# Substitutions in a nanobody against orotate phosphoribosyltransferase

The target is orotate phosphoribosyltransferase from Streptococcus: MVKGQKMVVIEDLISTGGSVLEAVAAAEREGADVLGVVAIFTYELPKADANFEASGVRLETLSNYSELIKVAKVQGYIDADGLELLKKFKANQETWQD

The starting nanobody, numbered sequentially like the target: QVKLEESGGGLVQAGGSLRLSCAASERLSDLYLVAWFRQAPGAEREFVAVINWGNGATYYADSVKGRFTISRDNAKVTVYLQMNNLKREDTAVYFCAVKRLGGDVLEASEYLYWGQGTQVTVSS

Predicted starting complex, target first:
């Protein structure tokens, strides 16, 4: 049992957050004090918001989908019409999966 | 095995209020989430709200946010759903359910134990 040990769980990508929150739950069942999850990137999916909010687990990320598409537009990978399409695509993210 | 018993359903006029209760047969783990789902005729079960039994964190579906409040009473091992400003679209059988922390809180198939359901009917 790792009772009382403070832990941070590290991930590369957050889509729904289901897998990492299972890892958090497993650590907490062993007695760890999980301070939160740190990841490189999040897609900012509504399911992820639901999962982290319901769990009470903090999520910190280095970047996210909104920043990615903003940078892509600035760097010329997409134009203004492409940016609006990607915003609309993300807005319809009920079909995204982990 | 946890048994769940919902109560508090009934017929109510639009704009009215109801309070649902979900009583558990035994103490719940602090790592459990307790959720309400609802199912209208001919539809799939739809997530409504969830509370973390251990720490009290909550999450609500957009369709009920600001109108419904989920809460718990640790001593009575009971979860409540206060439903205000009810609309005709809220008519459904309401189920309480329990899952362990982790996974997808919106995914009904991840819930371990389910109540029998209580009918809520909102008249116009």
């Amino acid at each position: 049992m790792v009772k009382g040990q403070k832990m941070v769980v590290i991930e590369d990508l957050i889509s729904t957050g289901g897998s990492v929150l299972e890892a958090v739950a497993a650590a907490e069942r062993e007695g760890a004090d999980v301070l939160g999850v740190v990841a490189i990137f999040t897609y900012e999916l509504p399911k992820a918001d639901a999962n982290f909010e319901a769990s009470g687990v903090r999520l910190e990320t280095l970047s996210n989908y909104s920043e990615l598409i903003k940078v892509a537009k600035v760097q010329g990978y997409i134009d203004a019409d492409g940016l609006e399409l990607l915003k609309k695509f993300k807005a319809n993210q009920e079909t995204w999966q982990d | 095995q946890v048994k769940l018993e919902e109560s508090g359903g009934g017929l109510v006029q639009a704009g009215g209020s109801l309070r649902l209760s979900c009583a558990a047969s035994e103490r719940l783990s602090d790592l459990y989430l307790v959720a309400w789902f609802r199912q209208a005729p001919g539809a799939e079960r739809e997530f409504v709200a969830v509370i973390n039994w251990g720490n009290g964190a909550t999450y609500y579906a957009d369709s009920v946010k600001g109108r419904f409040t989920i809460s718990r009473d640790n001593a009575k091992v009971t979860v409540y759903l206060q439903m205000n400003n009810l609309k005709r679209e809220d008519t459904a059988v309401y189920f309480c359910a329990v899952k362990r922390l982790g996974g997808d809180v919106l995914e009904a198939s991840e819930y371990l134990y389910w109540g029998q359901g209580t009918q809520v009917t909102v008249s116009s």

All structures and binding changes here are computed from predicted interfaces rather than measured.

## G102P and L106E

This mutant's affinity is estimated to be lower than that of the starting design, our initial template. In the template's CDR3, G102 skims target G18, L21 and E22, while L106 rests on target A50. The mutant cannot be placed reliably. Proline may restrict the loop, or glutamate may suit the alanine's methyl group poorly.

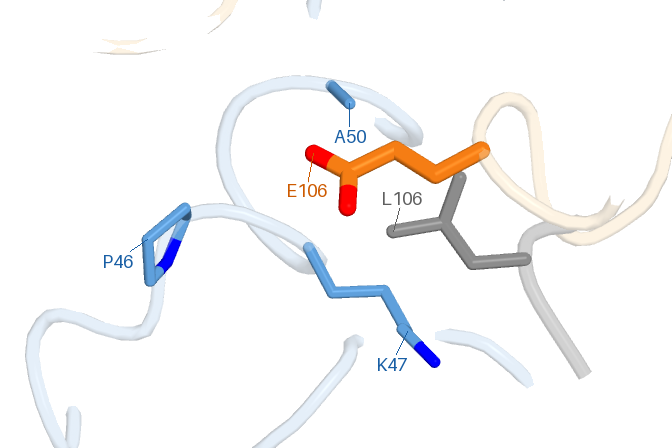
L106E beside target P46, K47 and A50, with the old side chain gray, the new one orange and target residues blue. These views use one predicted model apiece and draw its polar contacts as dashes; the text follows the consensus of the predictions, so the two can differ.

## Y59L and D104Y

Once Y59L and D104Y are introduced, the nanobody becomes a weaker predicted binder. Y59 in CDR2 covers target A50, E53 and A54, and D104 in CDR3 forms a salt bridge with target K47. No dependable pose emerges. Leucine could still offer nonpolar contact, but tyrosine cannot replace aspartate's charge, which makes D104Y the likelier culprit.

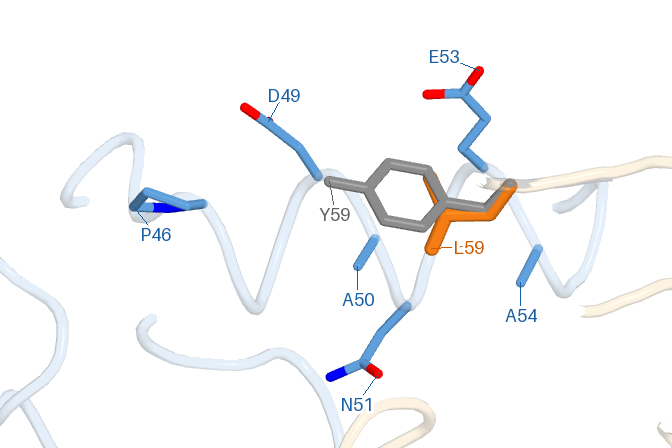
Y59L, laid onto the template's pose, near target A50, E53 and A54.

## N55R and T58I

Together, N55R and T58I are predicted to be highly beneficial for binding. In CDR2, N55 hydrogen-bonds to the backbone of target S55. Arginine reaches further, forming a salt bridge with target E28, hydrogen-bonding to the backbones of V34 and G56, and lying against G56. Its long, charged side chain suits a site offering both a carboxylate and backbone carbonyls.

Binder position 58 stays peripheral, so arginine probably supplies the gain, though it is not tested alone. This mutant becomes the template.

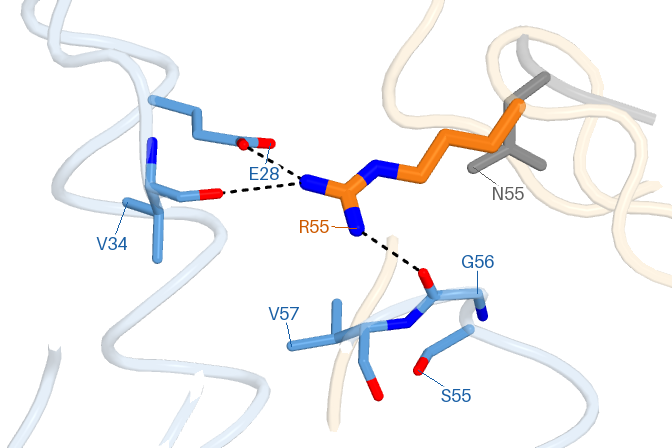
N55R with target E28, V34, S55, G56 and V57.

## G102Y and G103Q

If the binder takes on G102Y and G103Q, its engagement with the target will likely be impaired. Tyrosine adds contact with target L21, E22 and A25. However, G103's backbone hydrogen bonds to target G18 and N51 disappear, and glutamine only brushes N51. The extra surface apparently cannot make up for the close backbone approach that glycine allows.

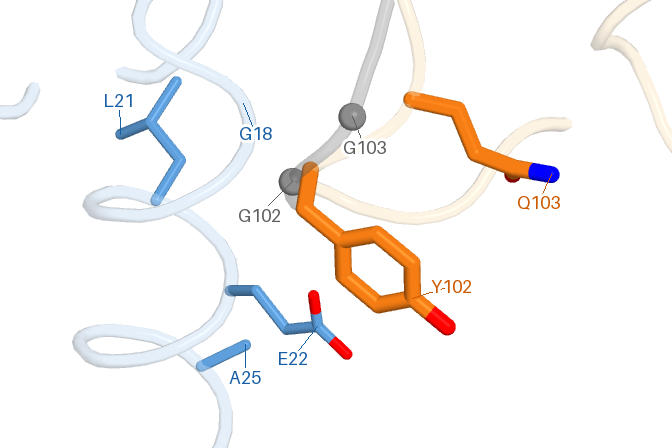
G102Y and G103Q beside target G18, L21, E22 and A25.

## R55E and L101V

Judged against the template, R55E with L101V greatly diminishes predicted binding, and the pose becomes uncertain. Glutamate puts a negative charge where arginine pairs with target E28, and cannot donate arginine's hydrogen bonds. In CDR3, valine shortens the leucine that meets target A25 and S55. Either could hurt, with charge reversal the more obvious suspect.

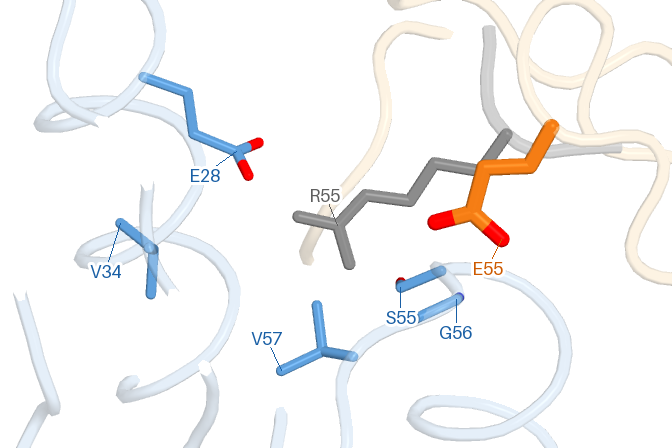
R55E with target E28, V34, S55, G56 and V57.

## Y59S and G103D

By the model's reckoning, the Y59S, G103D mutant is a much weaker binder than the template. Its placement is unresolved, so I can only reason from the old contacts. Serine offers little to cover target A50, E53 and A54, while aspartate adds bulk and charge where the binder's backbone approaches target G18 and N51.

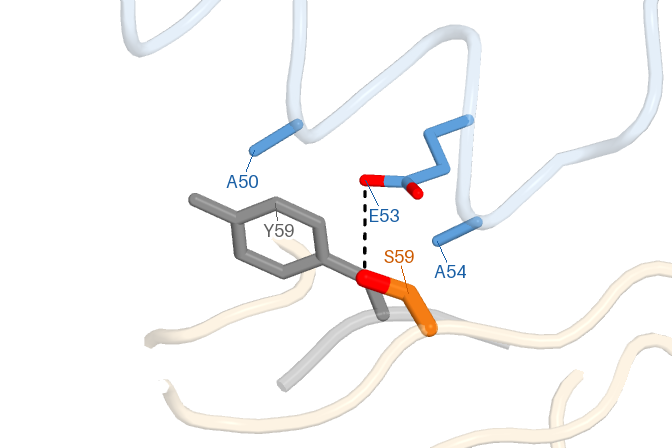
Y59S opposite target A50, E53 and A54.

## L31I and L101S

Affinity with L31I and L101S is estimated to be lower than the template's. In CDR1, L31 leans on target E28 and R29, but isoleucine keeps only R29. Serine gives up L101's snug contact with target A25 and S55, merely grazing E22 and A25. Binder R100 also comes close to target R29, so repulsion may compound the lost packing.

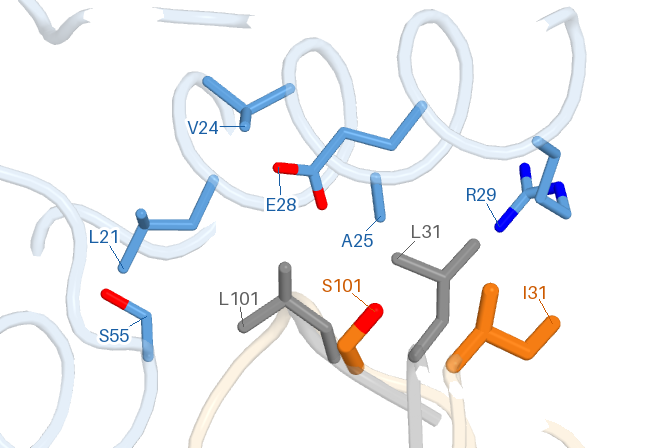
L101S and L31I near target L21, A25, E28, R29 and S55.

## L31I and R55P

With L31I and R55P, the nanobody is expected to bind more weakly. Proline has no lasting target contact, forfeiting arginine's salt bridge and hydrogen bonds, and I31 hardly reaches target R29.

The effects spread. Binder N52 and A57 pick up target A54, but Y59 loses it, and L101 leaves target A25 and S55. Binder R100 again approaches target R29. This suggests that the interface shifts when the arginine anchor goes.

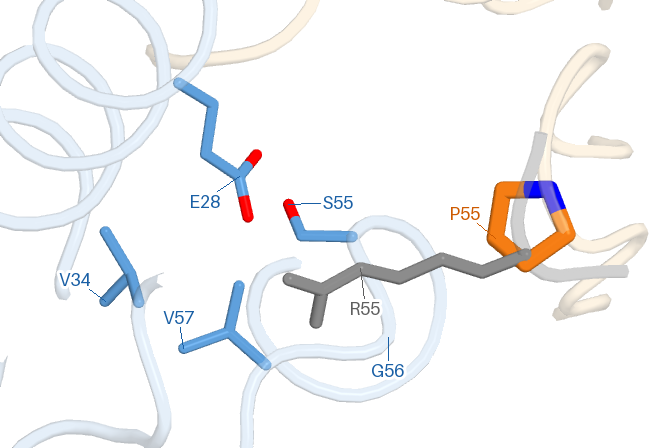
R55P with target E28, V34, S55, G56 and V57.

## L101S and G102T

Applied to the template, L101S and G102T are predicted to be strongly detrimental, leaving no trustworthy pose. Serine removes the hydrophobic bulk facing target A25 and S55, while threonine introduces a branched side chain near target G18, L21 and E22. The earlier L101S mutant suffers less, hinting that threonine adds a cost, although the accompanying substitutions differ.

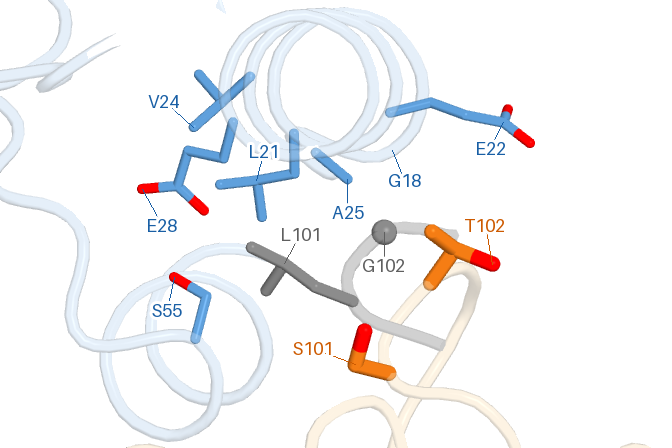
L101S and G102T near target G18, L21, E22, A25 and S55.

## R55Q and Y59K

If the binder acquires R55Q and Y59K, engagement will likely be severely impaired. Glutamine can donate hydrogen bonds, but lacks arginine's reach and its charge for target E28. Lysine might in principle pair with target E53, yet it also brings a charge to the nonpolar A50 and A54. Without a reliable pose, these possible costs cannot be separated.

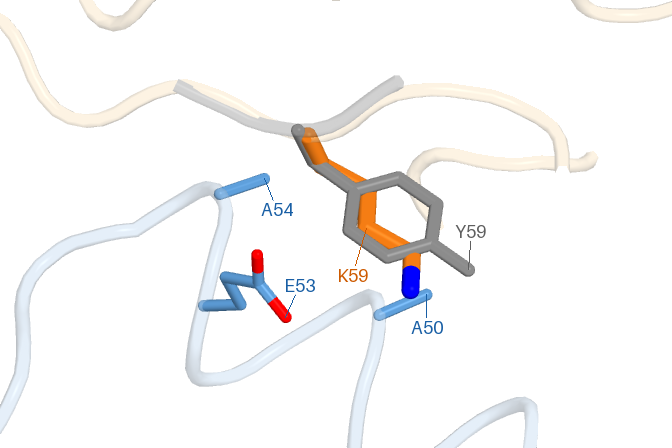
Y59K opposite target A50, E53 and A54.

## Y59L and R100E

Relative to the template, Y59L with R100E confers improved predicted binding. R100 in CDR3 has no persistent contact, whereas glutamate forms a salt bridge with target R29, the residue whose like charge it approaches in earlier mutants. Leucine keeps tyrosine's contacts with target A50, E53 and A54, so that patch does not seem to require a ring.

Binder L101 gains target L21, while R55 loses its hydrogen bond to target G56. The new charge pair is the most plausible benefit, and both substitutions enter the template.

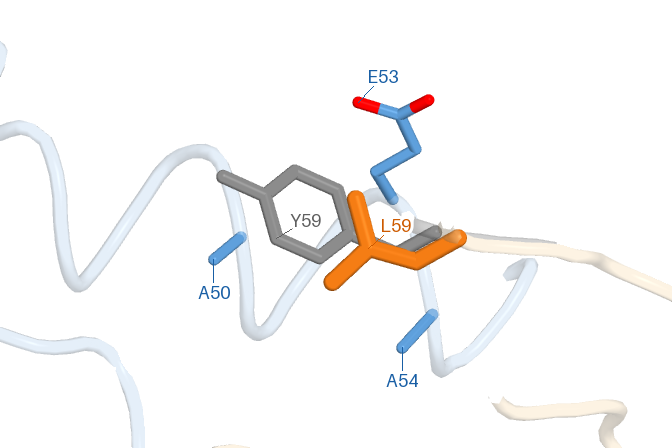
Y59L against target A50, E53 and A54.

## A57D and L59F

The model rates the A57D, L59F mutant a weaker binder than the template. Aspartate turns a glancing CDR2 contact into a closer one with target S55 and G56, and phenylalanine covers the same residues as leucine. Binder R55 regains its hydrogen bond to target G56, while L101 loses target L21. These contacts do not clearly explain the decline, though partly burying an unpaired carboxylate could be costly.

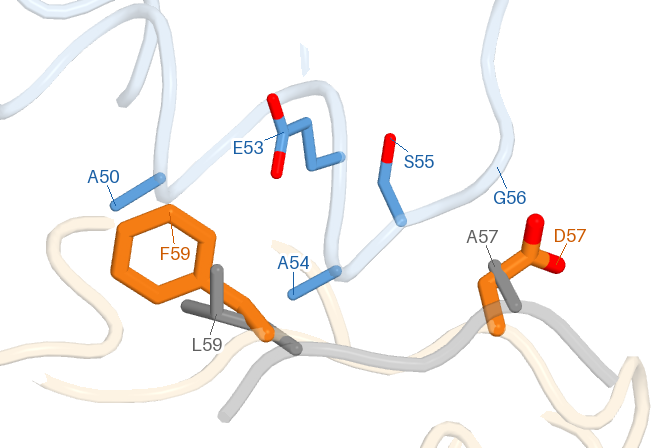
L59F and A57D beside target A50, E53, A54, S55 and G56.

## N52S and R55G

The N52S, R55G mutant's affinity is estimated to be far below the template's. N52 in CDR2 hydrogen-bonds to the backbone of target S55, which the shorter serine only skims. Glycine abandons all of arginine's interactions with target E28, V34 and G56. Losing polar anchors at both positions probably accounts for the size of the drop.

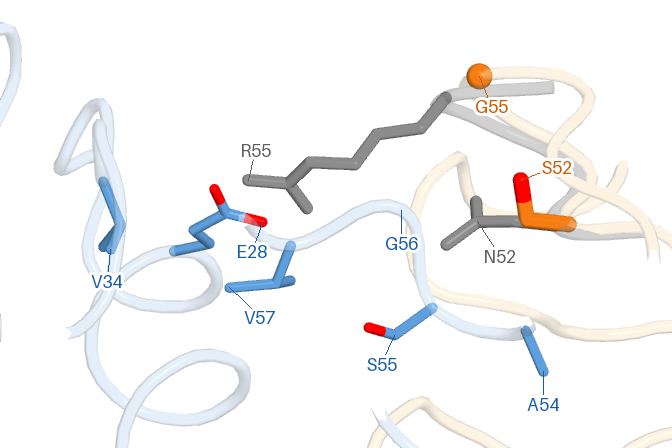
R55G and N52S with target E28, V34, A54, S55 and G56.

## L31Y and L33W

Once L31Y and L33W enter CDR1, the nanobody becomes a tighter predicted binder. Tyrosine retains the contacts L31 has in this template, with target A25, E28 and R29. L33 scarcely reaches target A54, but tryptophan spreads across L21, N51, A54 and S55 and hydrogen-bonds to the A54 backbone. The broad indole seems to fill space that leucine leaves empty.

Binder N52 loses its hydrogen bond to target S55, and L101 loses target A25. The contacts point to tryptophan as the main contributor, without isolating it. Both substitutions are carried forward.

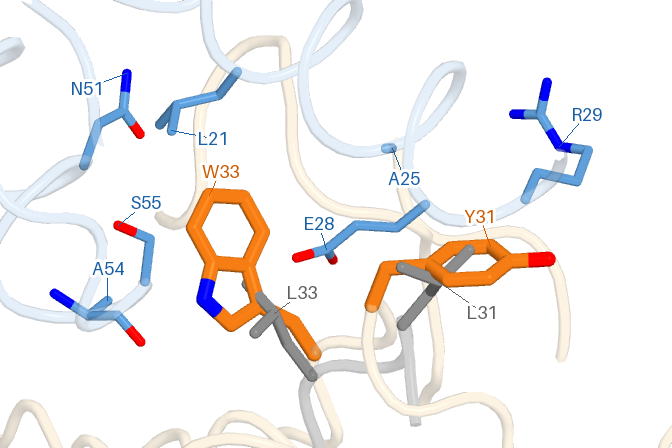
L31Y and L33W against target L21, A25, E28, R29, N51, A54 and S55.

## W33N and R55H

In this binder, W33N and R55H are predicted to be very damaging to binding. Asparagine reduces tryptophan's broad footprint to a light touch on target A54. Histidine still meets target G56, but loses the E28 salt bridge, the V34 hydrogen bond and contact with V57. Being shorter and mostly neutral, it appears a poor stand-in for arginine.

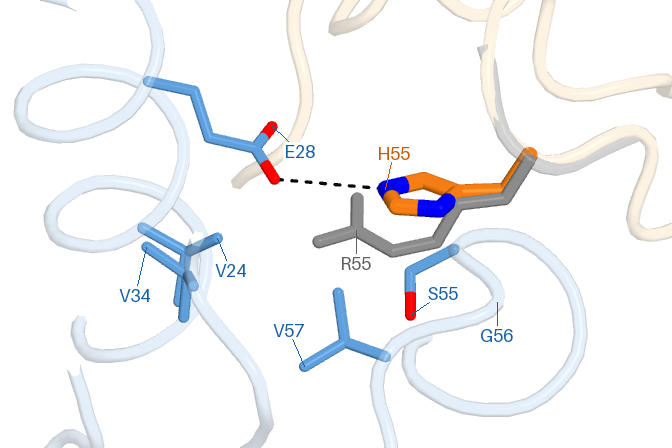
R55H with target E28, V34, S55, G56 and V57.

## Y31E and D104A

Should the binder take on Y31E and D104A, its engagement will likely be greatly impaired, and no convincing pose is found. Alanine removes the charge that pairs with target K47. Glutamate replaces a ring lying across target A25, E28 and R29, and although it might attract R29, it could equally repel E28.

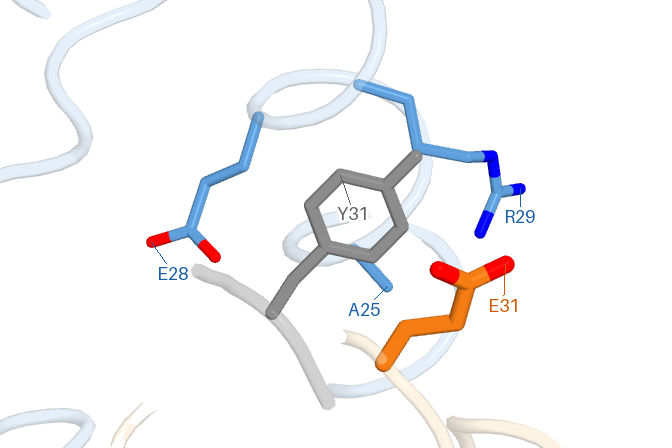
Y31E near target A25, E28 and R29.

## L101S and G103H

Compared with the template, L101S and G103H sharply diminish predicted binding. Serine would give up most of leucine's contact with target L21 and S55. Histidine adds a ring where glycine's backbone bonds to target G18 and N51, and may crowd that approach. The mutant's position is too uncertain to confirm either explanation.

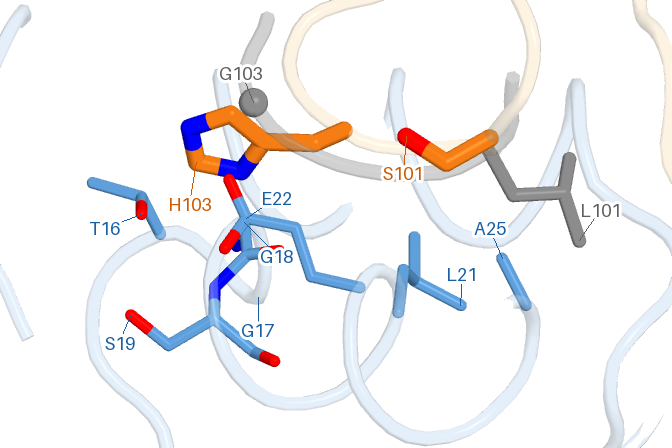
G103H and L101S, laid onto the template's pose, near target G18, L21, E22 and A25.

## G102F and D104N

By the model's estimate, the G102F, D104N mutant binds far more weakly than the template, with no well-defined pose. Asparagine keeps aspartate's shape but cannot form the salt bridge with target K47. Phenylalanine may disturb the loop beside target L21 and E22, although tyrosine finds room there earlier, so simple crowding is an incomplete explanation.

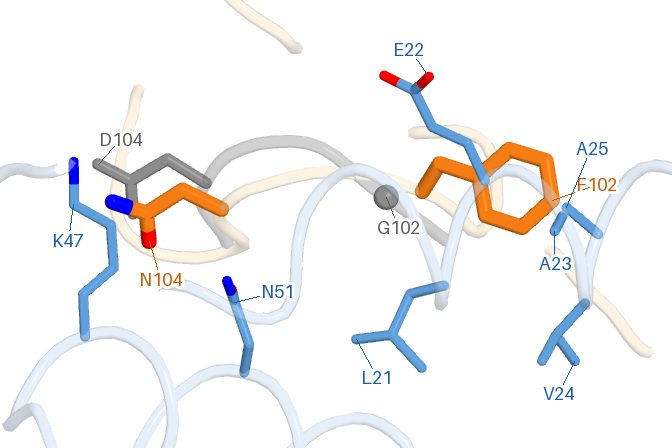
G102F and D104N, laid onto the template's pose, near target L21, E22, A25, K47 and N51.

## I58F and G102S

With I58F and G102S, affinity is estimated to be much lower than the template's. Phenylalanine remains peripheral near target E53 and A54, while serine settles against target E22. Binder Y31, W33 and R55 lose target A25, L21 and V57, respectively. Meanwhile N52 and R55 recover hydrogen bonds to the target backbone, and L106 meets target A50. This reshuffling does not readily explain so large a loss, though glycine's flexibility may matter.

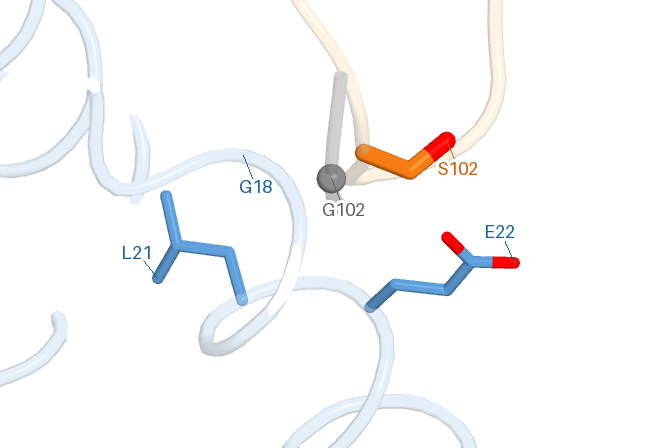
G102S beside target G18, L21 and E22.

## What this target wants from a binder

The best design carries L31Y, L33W, N55R, T58I, Y59L and R100E. It has a confidently modelled interface and is predicted to bind far better than the start.

Its sequence is: QVKLEESGGGLVQAGGSLRLSCAASERLSDYYWVAWFRQAPGAEREFVAVINWGRGAILYADSVKGRFTISRDNAKVTVYLQMNNLKREDTAVYFCAVKELGGDVLEASEYLYWGQGTQVTVSS

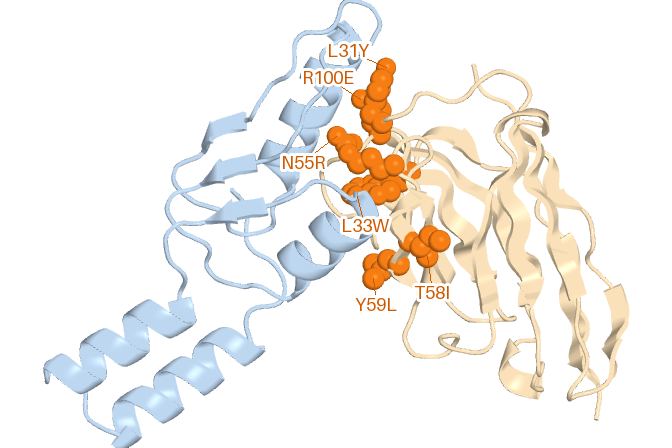
The final complex, with the target pale blue, the binder pale orange and side chains that differ from the start as orange spheres.

The predictions favor complementary charges: binder R55 for target E28, E100 for target R29, and D104 for target K47. Arginine at 55 also reaches the loop backbone at target V34, and every mutant replacing it fares worse.

Across the target's helices, they favor substantial hydrophobic or aromatic side chains. Binder W33 spans target L21, N51, A54 and S55, with L101 sharing L21 and S55. Binder Y31 covers target A25, E28 and R29, while L59 covers A50, E53 and A54. Binder V105, never varied, contacts target A50, N51 and A54 and bonds to N51 through its backbone.

They also favor glycine at binder positions 102 and 103, the latter placing its backbone against target G18 and N51. The things to avoid are side chains on these glycines, smaller residues at 33 or 101, and loss of the charge pairs. Because the substitutions come in pairs, each preference remains an inference from the modelled contacts and recurring outcomes.